The target is the hydrogenase maturation nickel metallochaperone HypA from Alphaproteobacteria.

Target sequence: MHELSIASALFDIVSEQAKRFPGERVIGVTMSIGGVQALEPDAVRTCFTLLSEGSAIAGAELTIERRPIVVFCRRCEAEREADTNFACVTCGNYGVRLVGSQAMSVEKMTLRSRENTMDESHGR

Starting binder sequence: NVKEIKEPSYDELEAIGLKMELKELKRLLKEAEKEGADKEYIENLKQYIKEIEEKLKEVEEKMKQ

In silico complex, binder last:
């Protein structure tokens, strides 16, 4: 459910961005996730593969990287990693102030040129 | 030849992620209040939820542009 929504948004983004690079094929997409603990990366990848079938980006490999939770710890008076209960891993204090983006992002696309051949369908 | 293109942020994907984070945080807050968890923990969850709601509102406003 959430995985399908994420995969659909990602497919739309990558498909639109691929238009900027005619003559090249998208072979990989890297996204990062953070702050979302319930997301199943394999389910997102499966949905993305199914949505991509028959499209210009068919076969692109989706890589998902999970970022640590980062908070400003009131007791440490510094930025720290937090556990999934939002407690500072250094001192155990509950960190509540979000530091930076904890949202999903597309980090990069990986493209391959279609060098020297536009004629894969030329038949014999 | 293979090349990598760095991508900018995408408001739609950010909004989806923030909505999912809000849902999880509100679930945790509901559990904490039901179980009588530490008051500082409860207040910290409430403040974090507020910050994420504000961020989501900002992103949704950008999507209307």
């Amino acid at each position: 459910m959430h995985e399908l929504s994420i995969a659909s948004a990602l497919f739309d983004i990558v498909s639109e961005q691929a238009k900027r690079f005619p003559g090249e094929r998208v072979i990989g997409v890297t996204m990062s996730i953070g702050g979302v603990q319930a997301l199943e990366p394999d389910a997102v990848r499966t949905c993305f593969t199914l949505l991509s079938e028959g499209s210009a980006i068919a076969g692109a490999e989706l890589t998902i990287e999970r970022r640590p939770i980062v908070v400003f710890c009131r007791r440490c008076e510094a930025e720290r990693e937090a556990d999934t209960n939002f407690a500072c891993v250094t001192c155990g204090n509950y960190g509540v102030r979000l530091v930076g983006s904890q949202a999903m992002s597309v980090e990069k696309m990986t493209l391959r040129s279609r060098e020297n051949t536009m004629d894969e369908s030329h038949g014999r | 030849n293979v090349k990598e293109i760095k991508e900018p942020s995408y408001d739609e994907l950010e909004a989806i992620g923030l909505k999912m984070e809000l849902k999880e945080l509100k679930r945790l807050l509901k559990e904490a209040e039901k179980e009588g968890a530490d008051k500082e923990y409860i207040e910290n969850l409430k403040q974090y939820i507020k910050e994420i709601e504000e961020k989501l509102k900002e992103v949704e406003e950008k999507m209307k542009q």

Every structure and every change in binding described here was computed, not measured at the bench.

## Trial 1: K3->D + E51->I

K3 sat in the binder's first strand, which ran alongside a target strand. Its side chain formed a salt bridge with target E24 and packed against E24 and L111, while its backbone hydrogen-bonded to the backbone of L111. E51, in the second helix, made only slight contact with target R97. The first mutation reversed a charge; the second replaced a charge with a greasy side chain.

The design ranked worse than the starting binder, which stayed the current lead. The model no longer placed the binder with confidence, so there were no new contacts to read. Aspartate at position 3 would probably repel E24, since both are negative, but E51->I may have contributed.

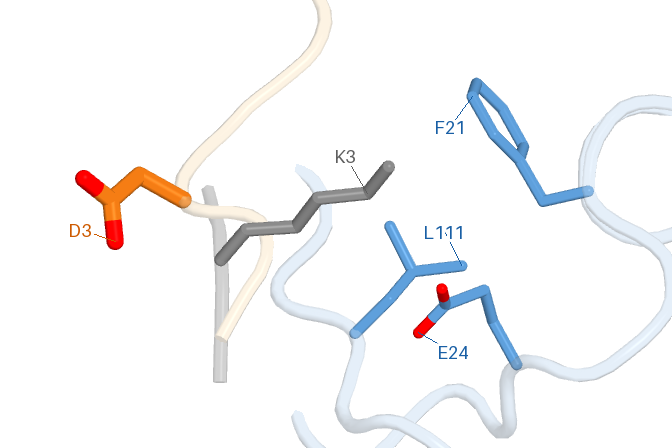
K3->D beside target F21, E24 and L111, with the old side chain in gray, the new one in orange and the target residues in blue. Only one of the repeated predictions is pictured each time, with dashes for its possible hydrogen bonds; some don't hold up in repeat predictions, and the text doesn't count them.

## Trial 2: K6->G + E7->G

These neighbors sat where the first strand runs into a loop. K6 only brushed target E107 and K108. E7 did more, packing against V106, K108 and M109, with a backbone-to-backbone hydrogen bond to E107. Both mutations removed the side chain entirely.

The double mutation was predicted to be roughly neutral, and the current lead was kept. G7 held on to the backbone hydrogen bond with E107, which may be part of why the loss was tolerated. Nearby, binder P8 newly packed against target I13 and Q17, while Y10 let go of Q17 and V106.

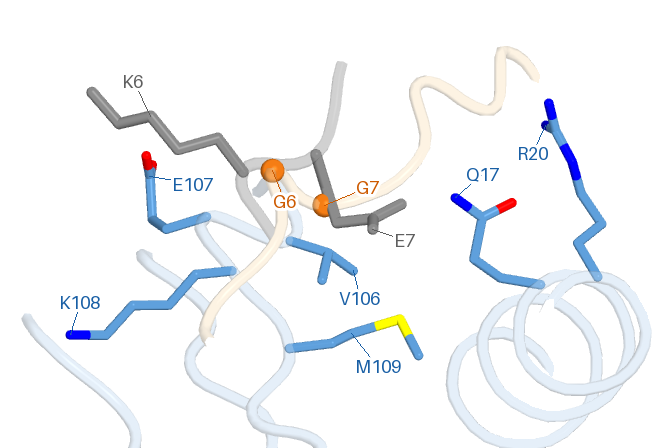
K6->G and E7->G near target Q17, R20, V106, E107, K108 and M109.

## Trial 3: L13->F + Y41->K

L13, in the first helix, packed against target M104 and S105. Y41, in the second helix, lightly touched N85. One mutation enlarged a hydrophobic side chain; the other exchanged an aromatic ring for a positive charge.

This design outperformed the current lead in silico and replaced it, so both mutations were carried forward. F13 reached much further than leucine had, packing against I6, A9, L10, I13, M31, M104, S105 and V106. K41 hydrogen-bonded to N85 and packed against N85 and Y94. The larger hydrophobic surface of phenylalanine is a likely contributor, though the trial did not separate it from Y41->K.

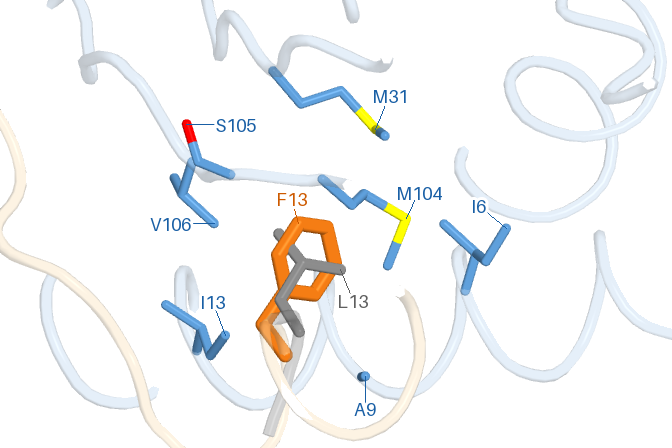
L13->F among target I6, A9, I13, M31, M104, S105 and V106.

## Trial 4: V2->N + E14->I

V2, near the start of the first strand, packed against target I27. E14, in the first helix, had only light contact with Q102 and M104. Here a hydrophobic residue became polar and a charged one became hydrophobic.

Predicted affinity was far lower, and the current lead stood. The binder's position on the target became uncertain, leaving no dependable contacts to compare. Asparagine is probably a poorer partner than valine for greasy I27, but the effect of E14->I cannot be separated out.

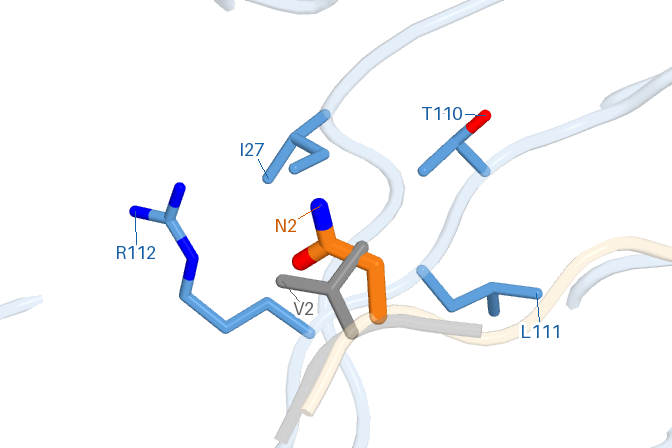
V2->N near target I27, T110, L111 and R112.

## Trial 5: Y10->V + E21->K

Y10, in the loop before the first helix, packed against target I13, Q17 and V106. E21, within that helix, packed against A103. The mutations trimmed an aromatic side chain and reversed a charge.

The design ranked far worse, so neither mutation was kept. Once again the model gave no trustworthy placement. Valine is much smaller than tyrosine and would likely cover less of the three residues Y10 had touched, although E21->K might also have done damage.

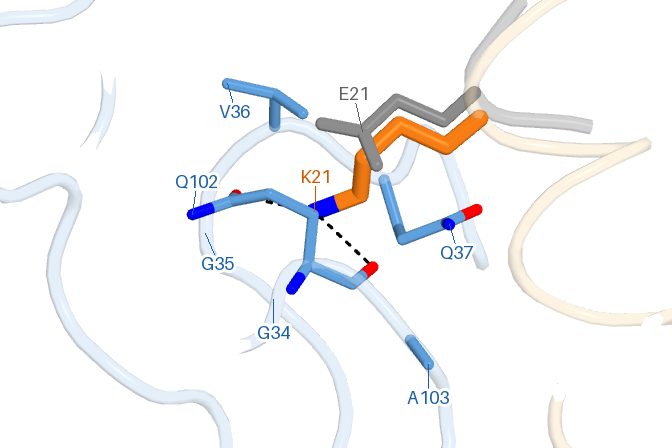
E21->K near target G34, G35, V36, Q37, Q102 and A103.

## Trial 6: E4->D + E51->D

E4, in the first strand, formed a salt bridge with target K108 and packed against it. E51, in the second helix, brushed R97 and L98. Both mutations shortened an acidic side chain by one carbon while keeping its charge.

The pair was predicted to be helpful, and this design became the current lead with both aspartates in place. D4 kept the salt bridge and packing with K108 and added a hydrogen bond to T110. D51 had no steady contact, and K3 stopped packing against E24, though its salt bridge remained. The T110 bond may have helped, but the contacts do not settle which mutation mattered.

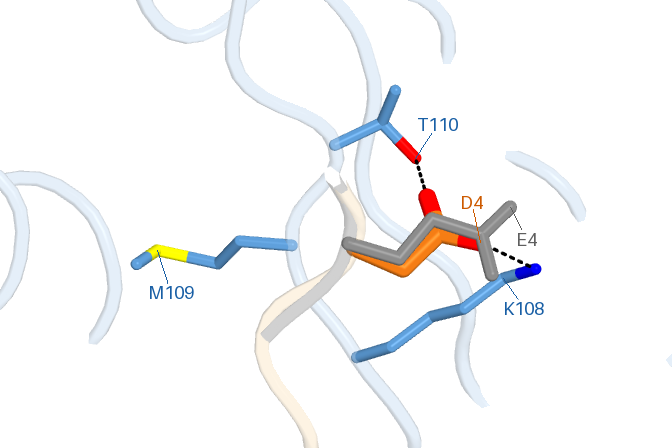
E4->D beside target K108, M109 and T110.

## Trial 7: F13->W + E40->I

F13 was now packed among target I6, L10, I13, M31, M104, S105 and V106. E40, in the second helix, packed against Y94. The mutations put a still larger aromatic at position 13 and a hydrophobic side chain in place of a charge at position 40.

This design ranked far worse than the current lead, which did not change. The predicted complex lost its confident arrangement. Tryptophan may simply be too bulky for the space that phenylalanine filled, but E40->I was changed at the same time and could share the blame.

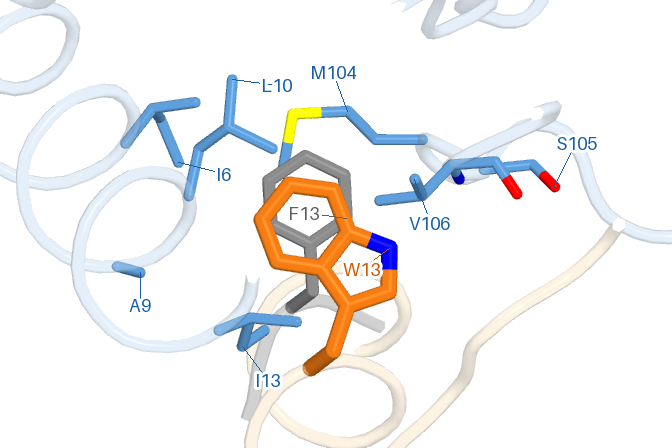
F13->W among target I6, A9, L10, I13, M104, S105 and V106.

## Trial 8: L25->E + L45->V

Two leucines, one on each binder helix, met at target F86. L25 also packed against V36. The first mutation introduced a negative charge, while the second only made the side chain smaller.

The result underperformed the current lead by a wide margin in silico and was dropped. E25 was left with slight contact to V36 and F86, whereas V45 still packed against F86. Binder I16 also lost its packing on M104, and E24 its packing on V36. A charge is a likely mismatch for hydrophobic V36 and F86, which points toward L25->E without proving it.

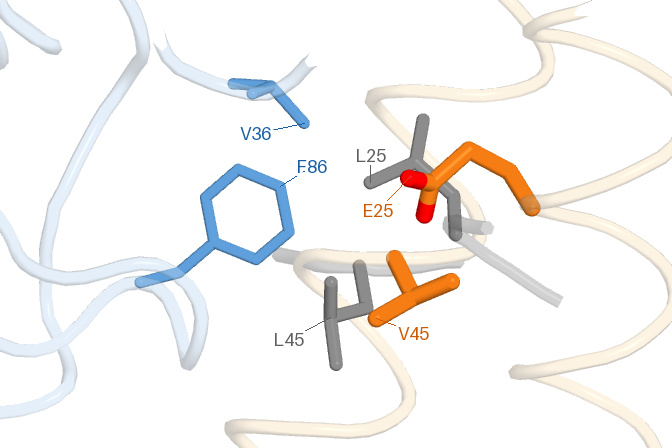
L25->E and L45->V near target V36 and F86.

## Trial 9: L18->A + E21->D

L18, in the first helix, made light contact with target S101 and A103. One turn further along, E21 packed against A103. Both mutations shortened the side chain, and position 21 stayed acidic.

The design ranked worse, and the current lead remained. A18 only grazed A103. D21 exchanged its packing for a hydrogen bond to Q37, and binder N44 switched its hydrogen bond from the backbone of Y94 to that of G95. Alanine's small size probably left less surface against the target, though the new polar contact of D21 may not have made up for its own lost packing either.

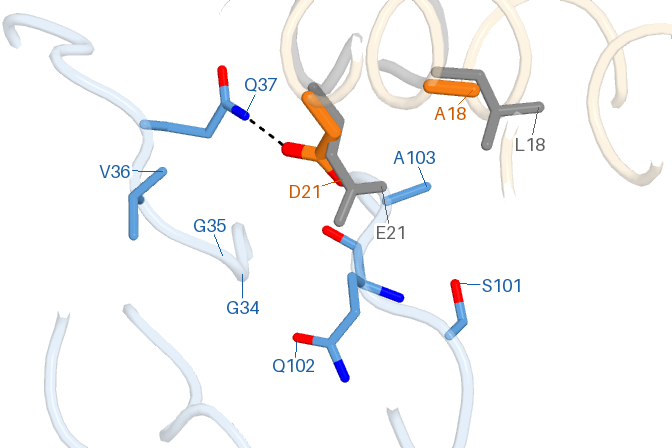
L18->A and E21->D near target G34, G35, V36, Q37, S101, Q102 and A103.

## Trial 10: D4->E + I16->L

D4 had a salt bridge and packing with target K108, plus the hydrogen bond to T110. I16, in the first helix, packed against M104. D4->E restored the original residue at that position, while I16->L swapped one hydrophobic side chain for another of the same size.

Predicted affinity was about the same, and the current lead was retained. E4 kept K108 but lost T110. L16 spread light contact over S5, I6, A9 and M104, and K3 packed against E24 again. Either acid can evidently pair with K108, so the T110 bond may matter less than it first appeared.

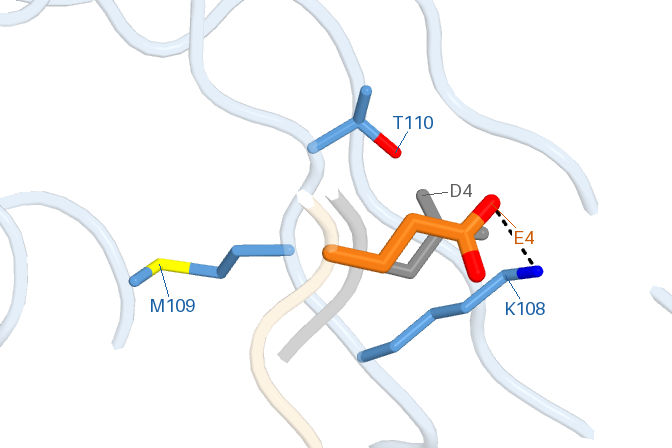
D4->E beside target K108, M109 and T110.

## Trial 11: E7->K + E14->D

In the current lead, E7 packed against target V106, E107, K108 and M109 and kept its backbone-to-backbone hydrogen bond with E107. E14 lightly touched M104. The loop residue changed from negative to positive, while the helix residue remained acidic but shorter.

The combination was predicted to be strongly harmful and went no further. K7 formed a salt bridge with E107 and kept the backbone bond, but its packing disappeared. D14 had no steady contact. Y10 lost Q17 and V106, and F13 lost M31. A positive charge close to K108 is a plausible problem, one the new salt bridge did not offset.

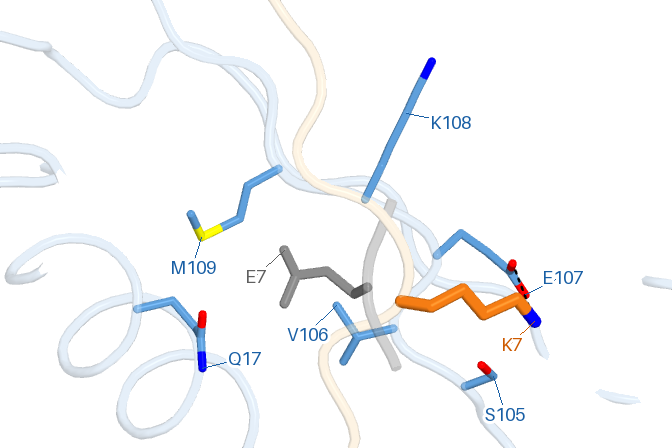
E7->K near target Q17, S105, V106, E107, K108 and M109.

## Trial 12: E12->V + K55->E

E12, in the first helix, had no steady contact with the target. K55, in the second helix, brushed S101. One mutation replaced a charge with a hydrophobic side chain, and the other reversed a charge.

The design ranked level with the current lead, so the lead was not replaced. V12 still had no steady contact. E55 packed against S101 and hydrogen-bonded to it and to the backbone of Q102. Elsewhere, E24 lost V36, E40 lost Y94, and N44 lost the backbone of Y94. Those losses may have canceled the gains.

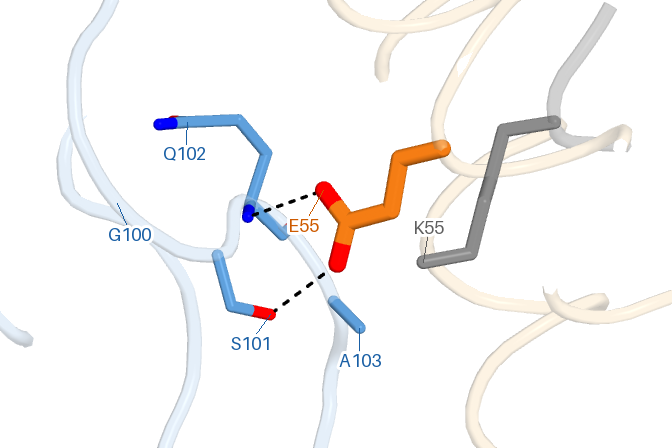
K55->E near target G100, S101, Q102 and A103.

## Trial 13: E7->R + K23->R

E7 still packed against target V106, E107, K108 and M109. K23, in the first helix, had light contact with H2. Arginine replaced both, reversing the charge at position 7 and preserving it at position 23.

Predicted affinity was far lower, leaving the current lead in place. R7 kept only the backbone-to-backbone bond with E107, while R23 packed against H2. Y10 lost V106, and F13 lost I6 and M31. As with lysine at position 7, a positive charge near K108 is the likeliest explanation, since the gain at H2 did not rescue the design.

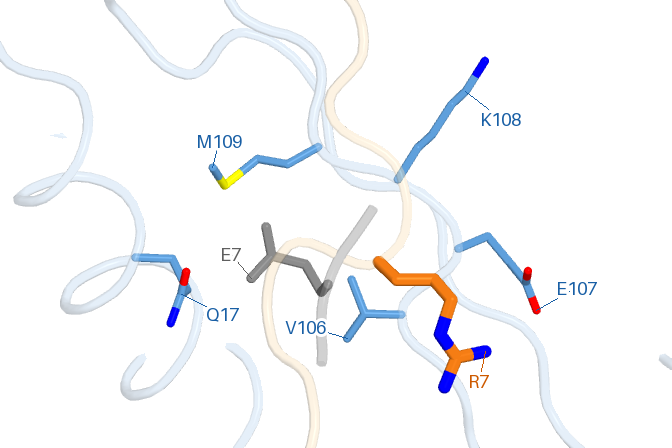
E7->R near target Q17, V106, E107, K108 and M109.

## Trial 14: L18->F + L45->H

L18 lightly touched target S101 and A103, and L45 packed against F86 from the second helix. The mutations placed a larger aromatic at position 18 and a more polar ring at position 45.

This design ranked better and became the current lead, carrying both mutations forward. F18 packed against Q102 and A103, and H45 kept its packing on F86. F13 regained A9, L25 added L98, and N44 hydrogen-bonded to the backbone of G95, while E40 lost Y94. Phenylalanine's extra size probably helped at position 18, but the share due to L45->H is unknown.

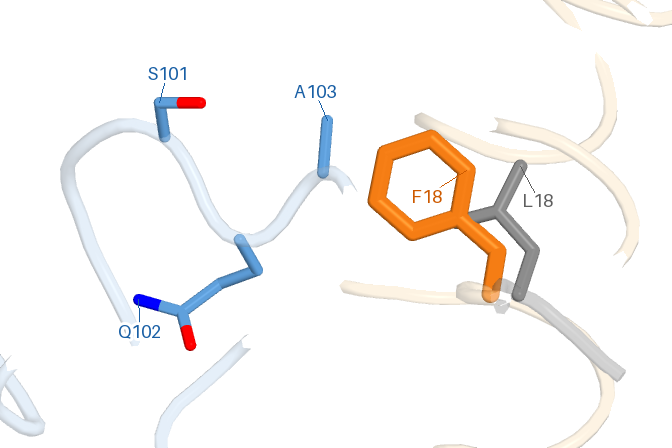
L18->F near target S101, Q102 and A103.

## Trial 15: I5->L + E14->Q

I5, in the first strand, packed against target F21 and L111, and its backbone hydrogen-bonded to that of M109. E14 packed against A103. The mutations exchanged one hydrophobic residue for its isomer and removed a negative charge.

The design ranked far worse, and the current lead held. The strand had slid along its partner: the backbone of L5 now paired with E107 instead of M109, and that of N1 with L111 instead of S113. V2 left I27 for K108, and K3 lost its salt bridge with E24. Q14 made only light contact with M104. The contacts show the slip but not which mutation caused it.

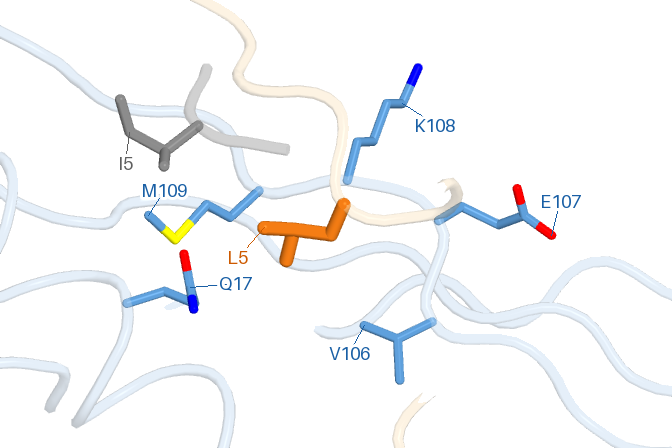
I5->L near target Q17, V106, E107, K108 and M109, with the old binder laid onto the new pose.

## Trial 16: F18->Q + L25->M

F18 packed against target Q102 and A103, and L25 against V36, F86 and L98. Both positions were in the first helix. One mutation replaced an aromatic with a polar side chain, and the other replaced leucine with flexible methionine.

The design underperformed the current lead in silico and was not adopted. Q18 only skimmed S101 and A103, while M25 kept F86 but lost V36 and L98. N44 and Y48 both lost their hydrogen bonds to the backbone of G95. Reduced hydrophobic contact at both positions is a reasonable explanation, with no way to divide it between them.

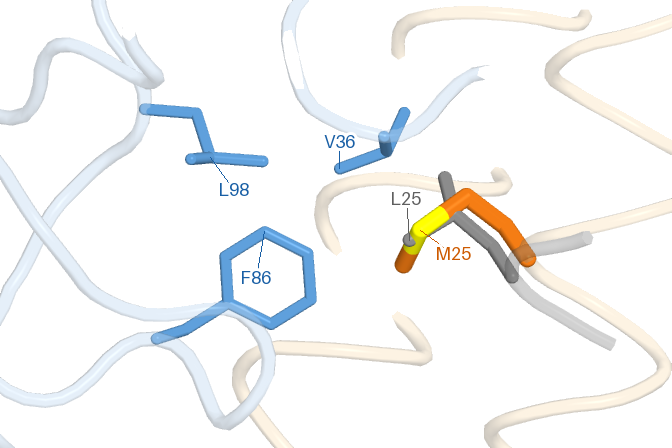
L25->M near target V36, F86 and L98.

## The final design

The overall best was the design from trial 14, which carried L13->F, Y41->K, E4->D, E51->D, L18->F and L45->H. It ranked far better than the starting binder. In its predicted complex, D51 also formed a salt bridge with target R97.

Final binder sequence: NVKDIKEPSYDEFEAIGFKMELKELKRLLKEAEKEGADKEKIENHKQYIKDIEEKLKEVEEKMKQ

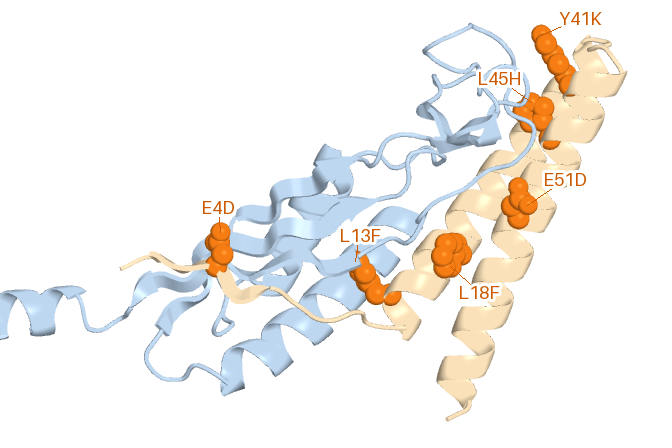
The whole final complex, with the target in pale blue, the binder in pale orange and the side chains that differ from the start as orange spheres.

## What this target wants from a binder

The predictions favor a binder strand laid along the target strand from E107 to S113, with side chains that suit its neighbors. Position 3 suits a lysine facing E24, and position 4 an acid facing K108; aspartate and glutamate ranked about equally there. Position 2 appears to want a hydrophobic residue against I27, and position 5 seems best left as isoleucine, though both were tested only alongside other mutations.

The clearest warning concerns position 7. Lysine and arginine both ranked far worse, with different companion mutations, while glycine was roughly neutral in the starting binder. The predictions favor avoiding positive charge near K108.

On the first helix, position 13 favors phenylalanine, with leucine appearing too small and tryptophan perhaps too large for the hydrophobic surface around I6, I13 and M104. Position 18 also favors phenylalanine over leucine, alanine or glutamine, and position 25 favors leucine against V36 and F86. Tyrosine at position 10 looks worth keeping. Each of these preferences comes from paired mutations, so they are leanings rather than isolated effects.

The second helix looks more forgiving. Valine and histidine at position 45 both kept contact with F86, and charge reversal at position 55 was part of a neutral design. Position 14 remains unresolved: isoleucine, aspartate and glutamine all appeared in poorly ranked designs, but always beside another change that could explain the result.